The target was a WYL domain-containing protein from Sinobaca.

Target sequence: MEGILERAMEEQAPVQLVYESKSGITQRTITIYKNDTERIIAYCHSKKAVRSFRKRCILAVQPIKKRYPAVI

Starting nanobody, numbered sequentially like the target: QVQLVESGGRLVQTGGSLRLSCAASGDTSSIYLDGWFRQAPGKEREFVAAIRVGDGNTYYADSVAGRFTISRDNAKNTVALQMNSLKPEDTAIYYCAARSSYSSSYGFGYWGQGTQVTVSS

Predicted structure:
Amino acid sequence: MEGILERAMEEQAPVQLVYESKSGITQRTITIYKNDTERIIAYCHSKKAVRSFRKRCILAVQPIKKRYPAVI
Amino acid sequence: QVQLVESGGRLVQTGGSLRLSCAASGDTSSIYLDGWFRQAPGKEREFVAAIRVGDGNTYYADSVAGRFTISRDNAKNTVALQMNSLKPEDTAIYYCAARSSYSSSYGFGYWGQGTQVTVSS
Repeated sequence: MEGILERAMEEQAPVQLVYESKSGITQRTITIYKNDTERIIAYCHSKKAVRSFRKRCILAVQPIKKRYPAVI
Repeated sequence: QVQLVESGGRLVQTGGSLRLSCAASGDTSSIYLDGWFRQAPGKEREFVAAIRVGDGNTYYADSVAGRFTISRDNAKNTVALQMNSLKPEDTAIYYCAARSSYSSSYGFGYWGQGTQVTVSS
């Protein structure tokens, strides 16, 4: 997970984040600006805002660059 | 130490249904979150569904929402994934995962060996 976060930040590549919050589990598309010890600072594309995410609450992260061909 | 064992993976036709099961054993009292992941050949493991043990709150990846249902039988210490309206895109190895309330690390700490699901057209 840490390696995926660091590479995504360096490349400014969007990732899908599965995140556990007080209100429940959500999936979010984010672009990471900062990767601190306990938190990441990221642009949340659905909220169109910069937000802080606790690393302990991250359940999964997946790079978005893996896509199916446009023609199947 | 927690052991997870999936079962139920098999070949099914498009539009069919399949139920996966995951049996948990060992020190399971601290598990507060169960999940399912899948990995198709040549792709990274992706999240499918999760359920919180305490309140039964569920979450699904967009690709399976409305077709898959995660559930937990606390008496049997089992987690199930009911998969309906199956598509060839659902073909993957499905993994059961669990997270302890004592975990200091990210993500899920316990994983099963996986069960193969193949959806034919």

All structures, and every gain, loss or neutral effect reported here, were computational estimates rather than measurements.

The first candidate changed the binder's Leu33 to Ala, and predicted binding weakened relative to the starting design. Leu33, in CDR1, had packed against Leu59 on a target strand. The variant could not be placed reliably on the target, possibly because a methyl group was too short to maintain that hydrophobic contact.

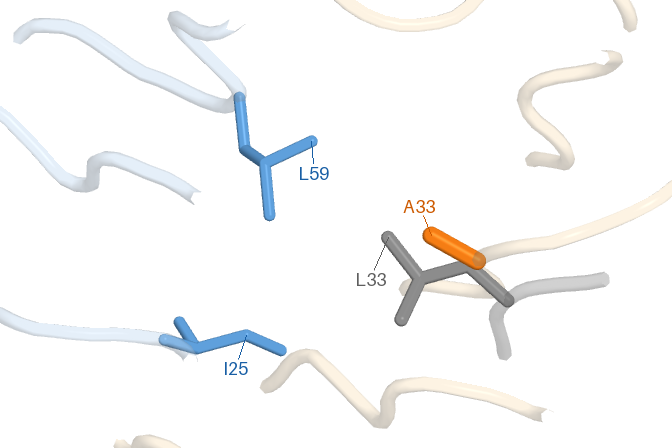
Leu33 to Ala near target Ile25 and Leu59, with the old side chain gray, the new one orange and target residues blue. These views use one predicted model apiece and draw its polar contacts as dashes; the text goes by what most predictions agree on, which may be fewer bonds.

The binder bearing Arg99 to Glu was predicted to fall far below the working design, still the starting sequence. This CDR3 arginine had hydrogen bonded to the backbone of target Arg56, despite their like charges. Glutamate yielded no dependable model of the complex. The backbone bond, for which a carboxylate cannot act as donor, probably mattered more than charge complementarity.

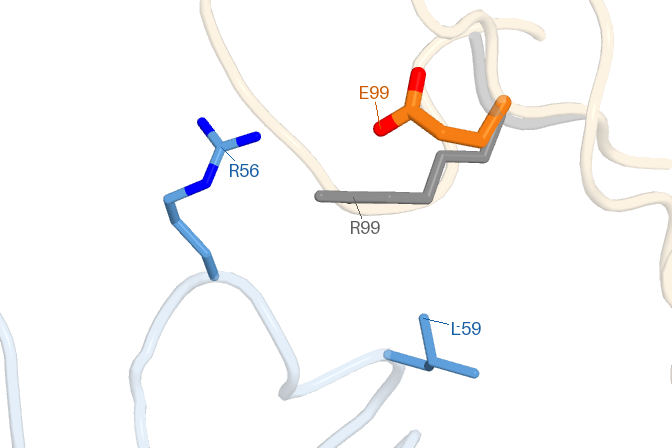
Arg99 to Glu, overlaid on the earlier design's pose, with target Arg56 and Leu59.

With Ser104 changed to Thr in CDR3, predicted affinity was neither gained nor lost. Serine had only grazed target Arg56, whereas threonine hydrogen bonded to it through its own backbone. Elsewhere, binder Glu44 gained packing against target Ile4 and a salt bridge to target Arg7, while binder Tyr59 lost contact with target Thr26. These shifts brought no net benefit, and the substitution was not kept.

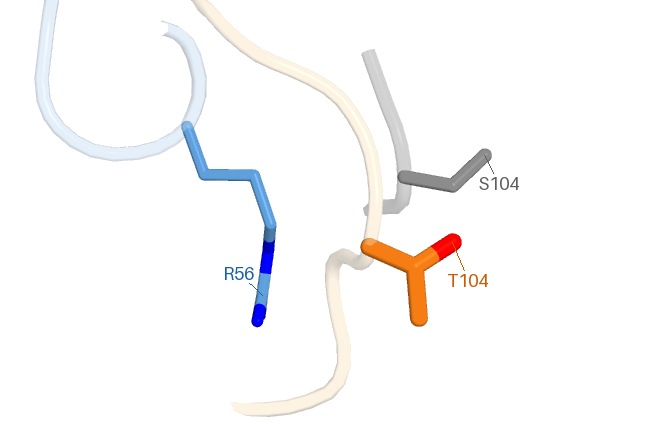
Ser104 to Thr beside target Arg56.

Changing Ser104 to Asn seemed to do little for predicted binding. Asparagine remained at the fringe of target Arg56, and a new contact between binder Glu46 and target Gln62 made no evident difference. The position appeared tolerant of small polar residues, and serine was retained.

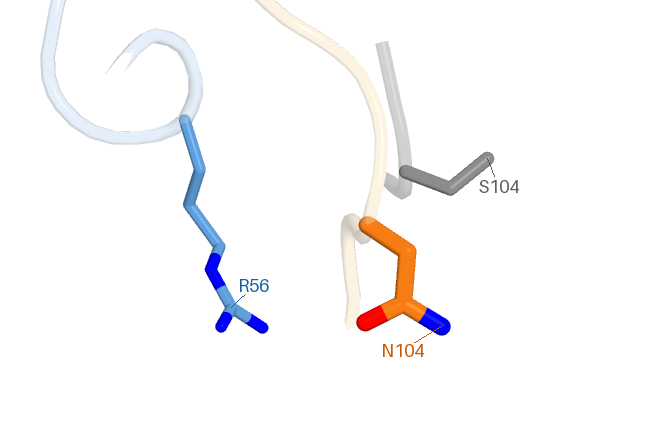
Ser104 to Asn beside target Arg56.

Replacing the binder's Tyr59 with Ile in CDR2 left modelled binding about the same. Tyrosine had packed along target Ile25, Thr26 and Gln27 and hydrogen bonded to the Gln27 backbone. Isoleucine preserved the packing without that bond, while binder Asn57 gained one to the backbone of target Ile25, perhaps in compensation. The working design was unchanged.

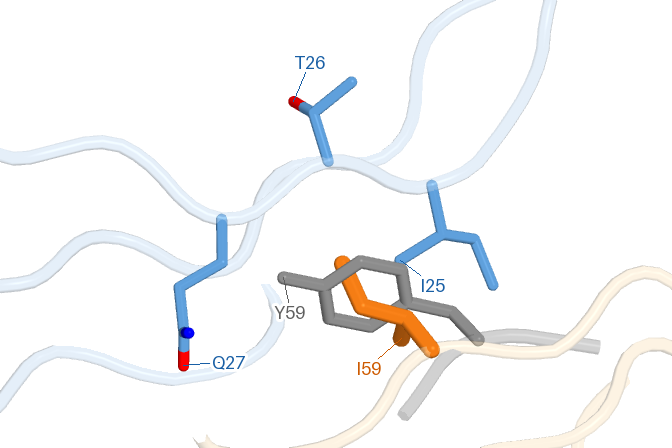
Tyr59 to Ile against target Ile25, Thr26 and Gln27.

Together, Arg52 to Tyr and Val53 to Arg in CDR2 were expected to raise affinity. Arg52 had formed a salt bridge with target Glu20. Tyr52 instead hydrogen bonded to Glu20 and packed against target Ile25, while position 53 made no stable contact before or after. Binder Leu33 also reached target Ile25, binder Phe47 reached target Gln27, and binder Tyr59 traded packing on target Thr26 and Gln27 for Gly24.

A ring carrying a hydroxyl plausibly suited this mixed acidic and hydrophobic patch, although neither substitution was tested alone. Both entered the working design.

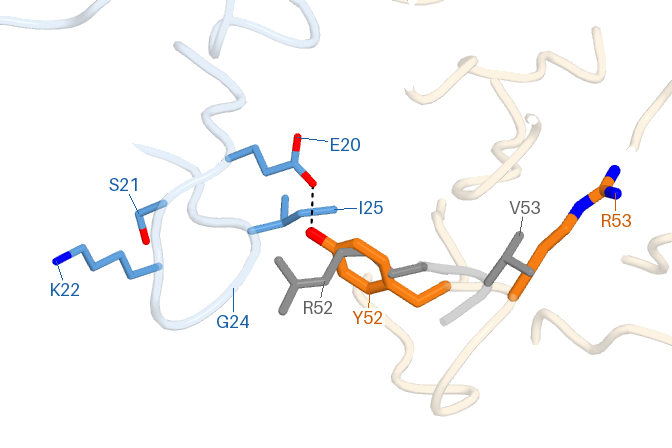
Arg52 to Tyr and Val53 to Arg, with target Glu20, Ser21, Lys22, Gly24 and Ile25.

The next candidate combined Tyr52 to Ile with Arg99 to Leu, and predicted binding weakened sharply. The aliphatic replacements could reproduce neither the Tyr52 hydrogen bond to target Glu20 nor the Arg99 bond to the backbone of target Arg56. No reliable binding arrangement emerged, the two effects could not be separated, and the pair was discarded.

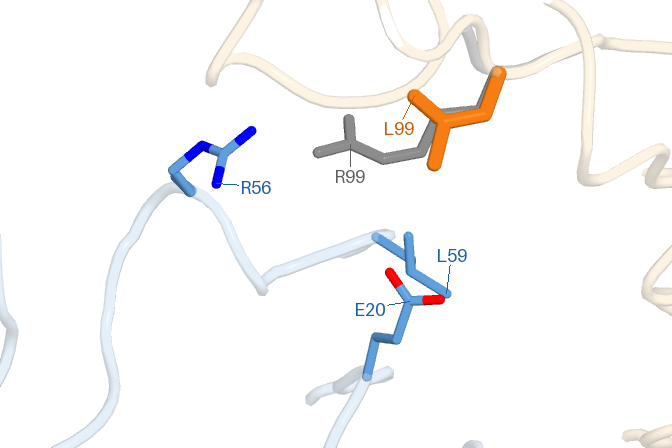
Arg99 to Leu, overlaid on the earlier design's pose, with target Glu20, Arg56 and Leu59.

The binder bearing Ser105 to Arg in CDR3 was predicted to perform like the working design. Both side chains made only marginal contact with target Arg56, so the added positive charge probably lay too far out to matter. It was not adopted.

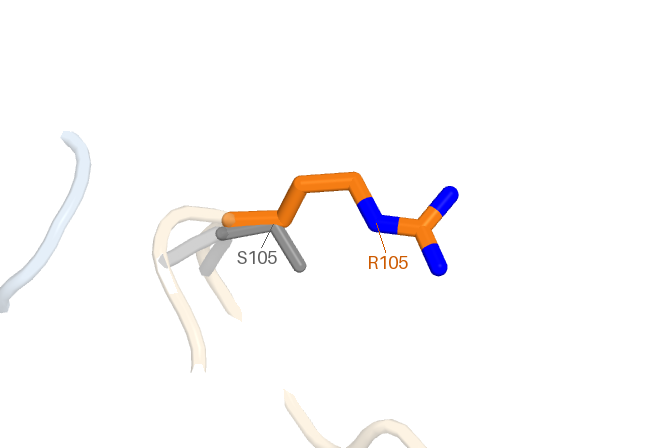
Ser105 to Arg, with no target residue close enough to be drawn.

With Ser105 changed to Lys, computed affinity neither rose nor fell appreciably. Lysine, like serine, merely brushed target Arg56, consistent with a position outside the main interface. Serine stayed.

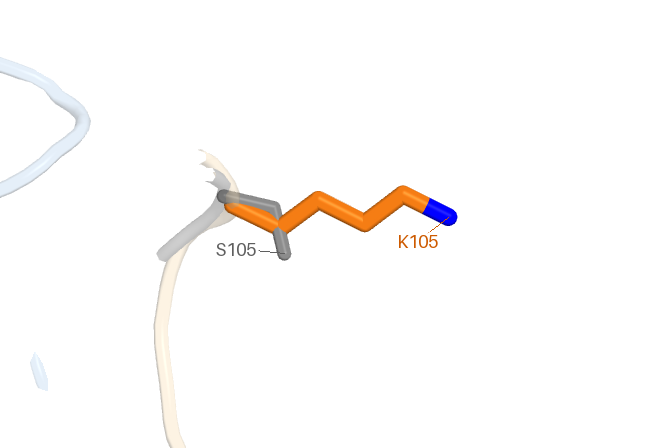
Ser105 to Lys, with no target residue near enough to appear.

Changing Tyr106 to Pro in CDR3 seemed to help predicted binding. In the working design, tyrosine had packed against target Met1, Glu2, Lys55 and Ile58 and hydrogen bonded to the Glu2 backbone. Proline kept only the hydrophobic contacts with Met1 and Ile58, so the gain was not explained by added contacts. Its ring may have held the loop in a favorable shape beside binder Gly107, whose backbone bonded to that of target Ile58. Pro106 was carried forward.

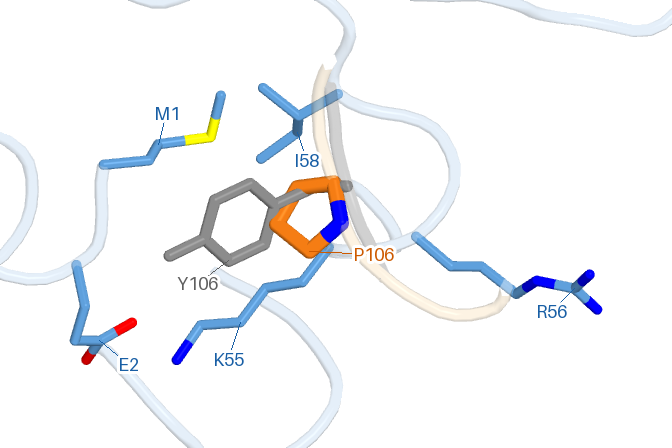
Tyr106 to Pro among target Met1, Glu2, Lys55, Arg56 and Ile58.

Replacing the binder's Tyr59 with Phe made it bind far worse in the prediction. Tyrosine had rested on target Gly24 and Ile25, whereas phenylalanine lay along Ile25, Thr26 and Gln27. The binder shifted on the target, separating its Phe47 from target Gln27 and its Phe108 from target Leu59.

That displacement may have caused the decline, but the contacts did not explain why removing a hydroxyl provoked it, since isoleucine had been tolerated in an earlier background. Tyrosine was retained.

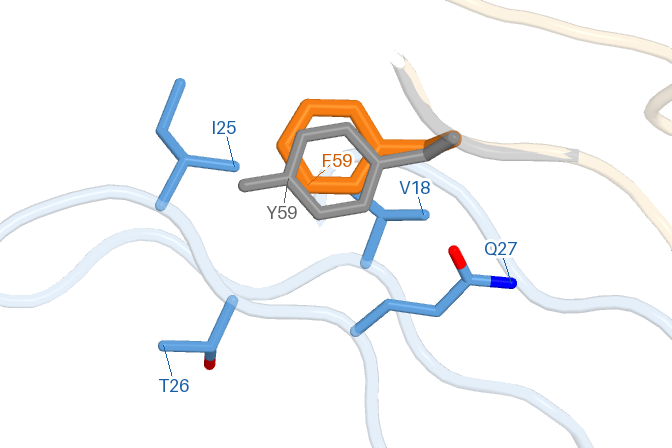
Tyr59 to Phe, with the old binder overlaid on the new pose, near target Val18, Ile25, Thr26 and Gln27.

Pro106 to Glu in the binder was expected to lower affinity. Glutamate still packed against target Met1 and Ile58, so no lost contact accounted for the result. A flexible, charged side chain probably suited these hydrophobic partners less well than a rigid ring, and proline remained.

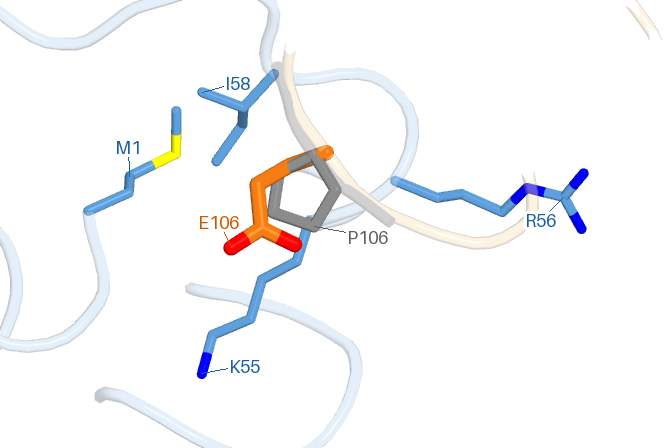
Pro106 to Glu with target Met1, Lys55, Arg56 and Ile58.

A candidate combining Tyr52 to Met with Ser104 to Gln weakened in predicted binding relative to the working design. Met52 kept the packing on target Ile25 but lost both packing and hydrogen bonding with target Glu20. Gln104 gained a hydrogen bond to target Arg56, while binder Tyr59 lost target Gly24 and binder Phe108 lost target Leu59. Given the earlier tolerance at position 104, the missing Glu20 interaction was the likelier cause, though it was not isolated. Neither substitution was kept.

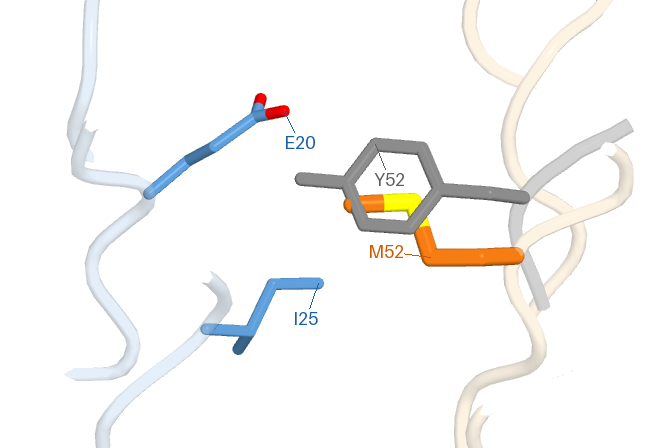
Tyr52 to Met beside target Glu20 and Ile25.

The binder bearing Tyr52 to Ile and Pro106 to Ala was predicted to underperform the working design. Ile52 packed on target Ile25 but no longer engaged target Glu20, and binder Phe47 lost contact with target Gln27. Ala106 still touched target Met1 and Ile58, though without proline's backbone constraint. Either substitution could have contributed, and both were dropped.

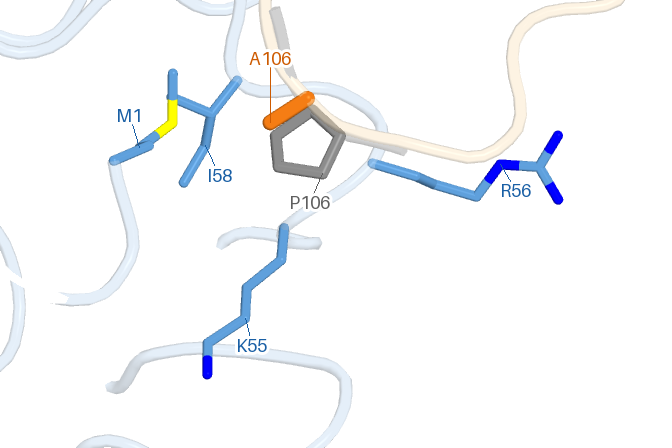
Pro106 to Ala with target Met1, Lys55, Arg56 and Ile58.

As a result of changing Pro106 to Asp, predicted affinity fell. As with glutamate, packing on target Met1 and Ile58 persisted, and no salt bridge formed with nearby target Lys55 or Arg56. This again suggested a preference for a rigid, nonpolar residue, and proline was kept.

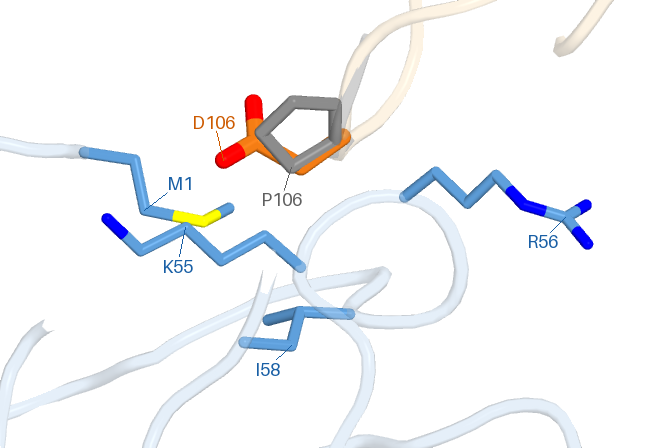
Pro106 to Asp with target Met1, Lys55, Arg56 and Ile58.

Changing the binder's Tyr59 to Pro seemed to help modelled binding. Proline kept the contact with target Ile25 but gave up target Gly24, and binder Phe108 lost its packing on target Leu59. However, binder Asn57 now packed against target Ile25 and hydrogen bonded to its backbone.

The compact ring may have let CDR2 settle against this strand. The same Asn57 bond had appeared with isoleucine without a gain, so proline's rigidity may also have mattered. Pro59 joined the working design.

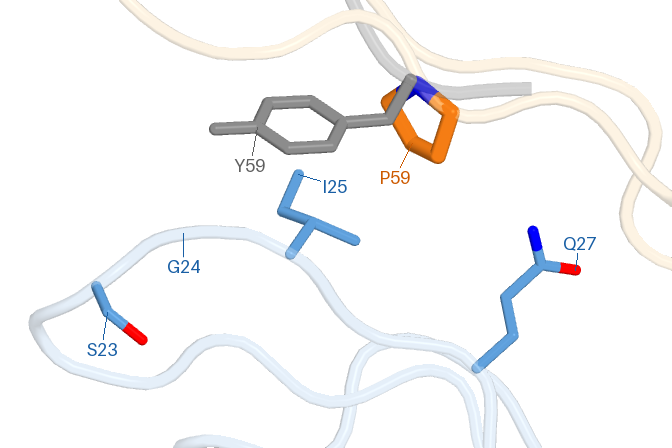
Tyr59 to Pro beside target Ser23, Gly24, Ile25 and Gln27.

Introducing Gly107 to Ala and Phe108 to Leu in CDR3 made the candidate bind far worse in the prediction. Gly107 had formed a backbone-to-backbone hydrogen bond with target Ile58, while Phe108 had only grazed target Leu59. The variant produced no trustworthy model of the complex. An added methyl group may have obstructed the close backbone approach, but a supporting role for Phe108 could not be excluded. Both original residues were retained.

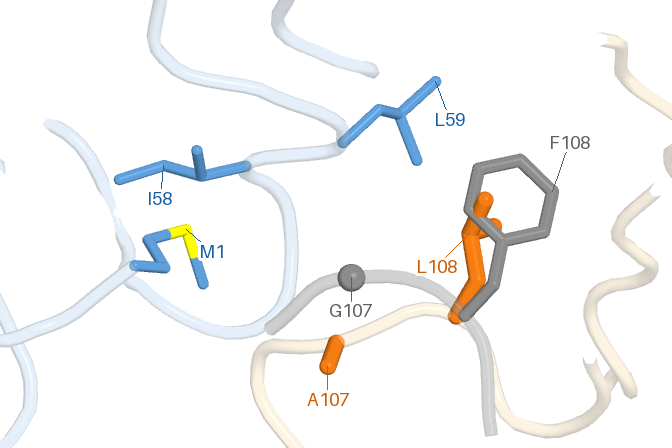
Gly107 to Ala and Phe108 to Leu near target Met1, Ile58 and Leu59.

Pro59 to Tyr together with Ser100 to Asp in the binder was expected to lower affinity. Tyr59 regained target Gly24 and binder Phe108 regained target Leu59, but binder Asn57 lost its packing and hydrogen bond with target Ile25. Position 100, in CDR3, had no stable target contact as either residue. Because proline alone had outperformed tyrosine, the reversal probably explained at least part of the decline. The pair was not adopted.

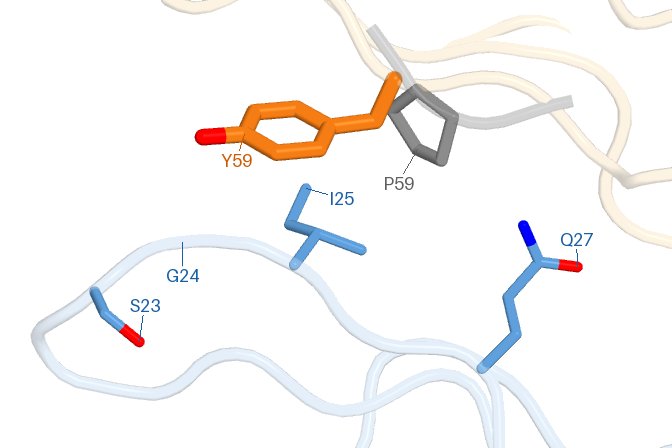
Pro59 to Tyr beside target Ser23, Gly24, Ile25 and Gln27.

Changing Ser105 to Glu left predicted binding essentially unchanged. Glutamate, like serine, stayed at the edge of target Arg56 and formed no salt bridge. The position thus appeared indifferent to charge of either sign, and serine was retained.

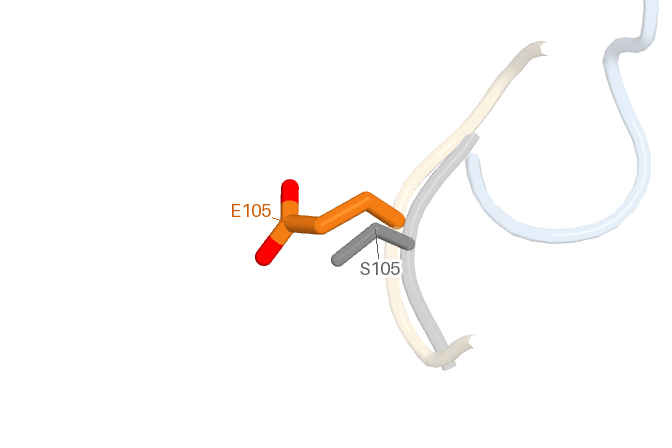
Ser105 to Glu, with no target residue close enough to be drawn.

The best design carried Arg52 to Tyr, Val53 to Arg, Tyr59 to Pro and Pro in place of Tyr106. Its interface was modelled with confidence, and it was predicted to bind far better than the starting nanobody.

Final sequence: QVQLVESGGRLVQTGGSLRLSCAASGDTSSIYLDGWFRQAPGKEREFVAAIYRGDGNTPYADSVAGRFTISRDNAKNTVALQMNSLKPEDTAIYYCAARSSYSSSPGFGYWGQGTQVTVSS

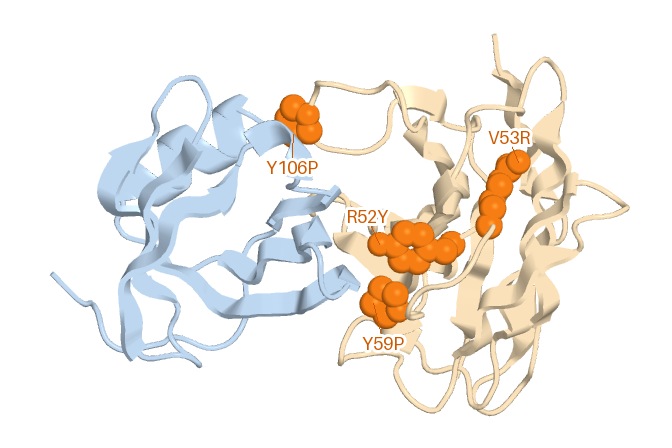
The final complex, with the target pale blue, the binder pale orange and side chains that differ from the start shown as orange spheres.

Around target Glu20 and Ile25, the predictions favored combining hydrogen bonding with hydrophobic packing. Binder Tyr32 and Tyr52 bonded to Glu20, while a compact proline at binder position 59 accompanied Asn57 binding to the Ile25 backbone. Binder position 33 favored a hydrophobe large enough to span target Ile25 and Leu59. Framework Phe37 and Phe47 covered target Ala60 and Val18, respectively, but were never varied.

Around target Arg56 and Ile58, the predictions favored backbone hydrogen bonds from binder Arg99, Ser103 and Gly107, with a rigid, nonpolar Pro106 against target Met1 and Ile58. Binder positions 104 and 105 offered little predicted gain. The binder substitutions to avoid were Ala33, Phe59, and acidic residues at 99 or 106. On the weaker evidence of paired substitutions, the predictions also disfavored aliphatic residues at 52 or 99 and alteration of Gly107 and Phe108.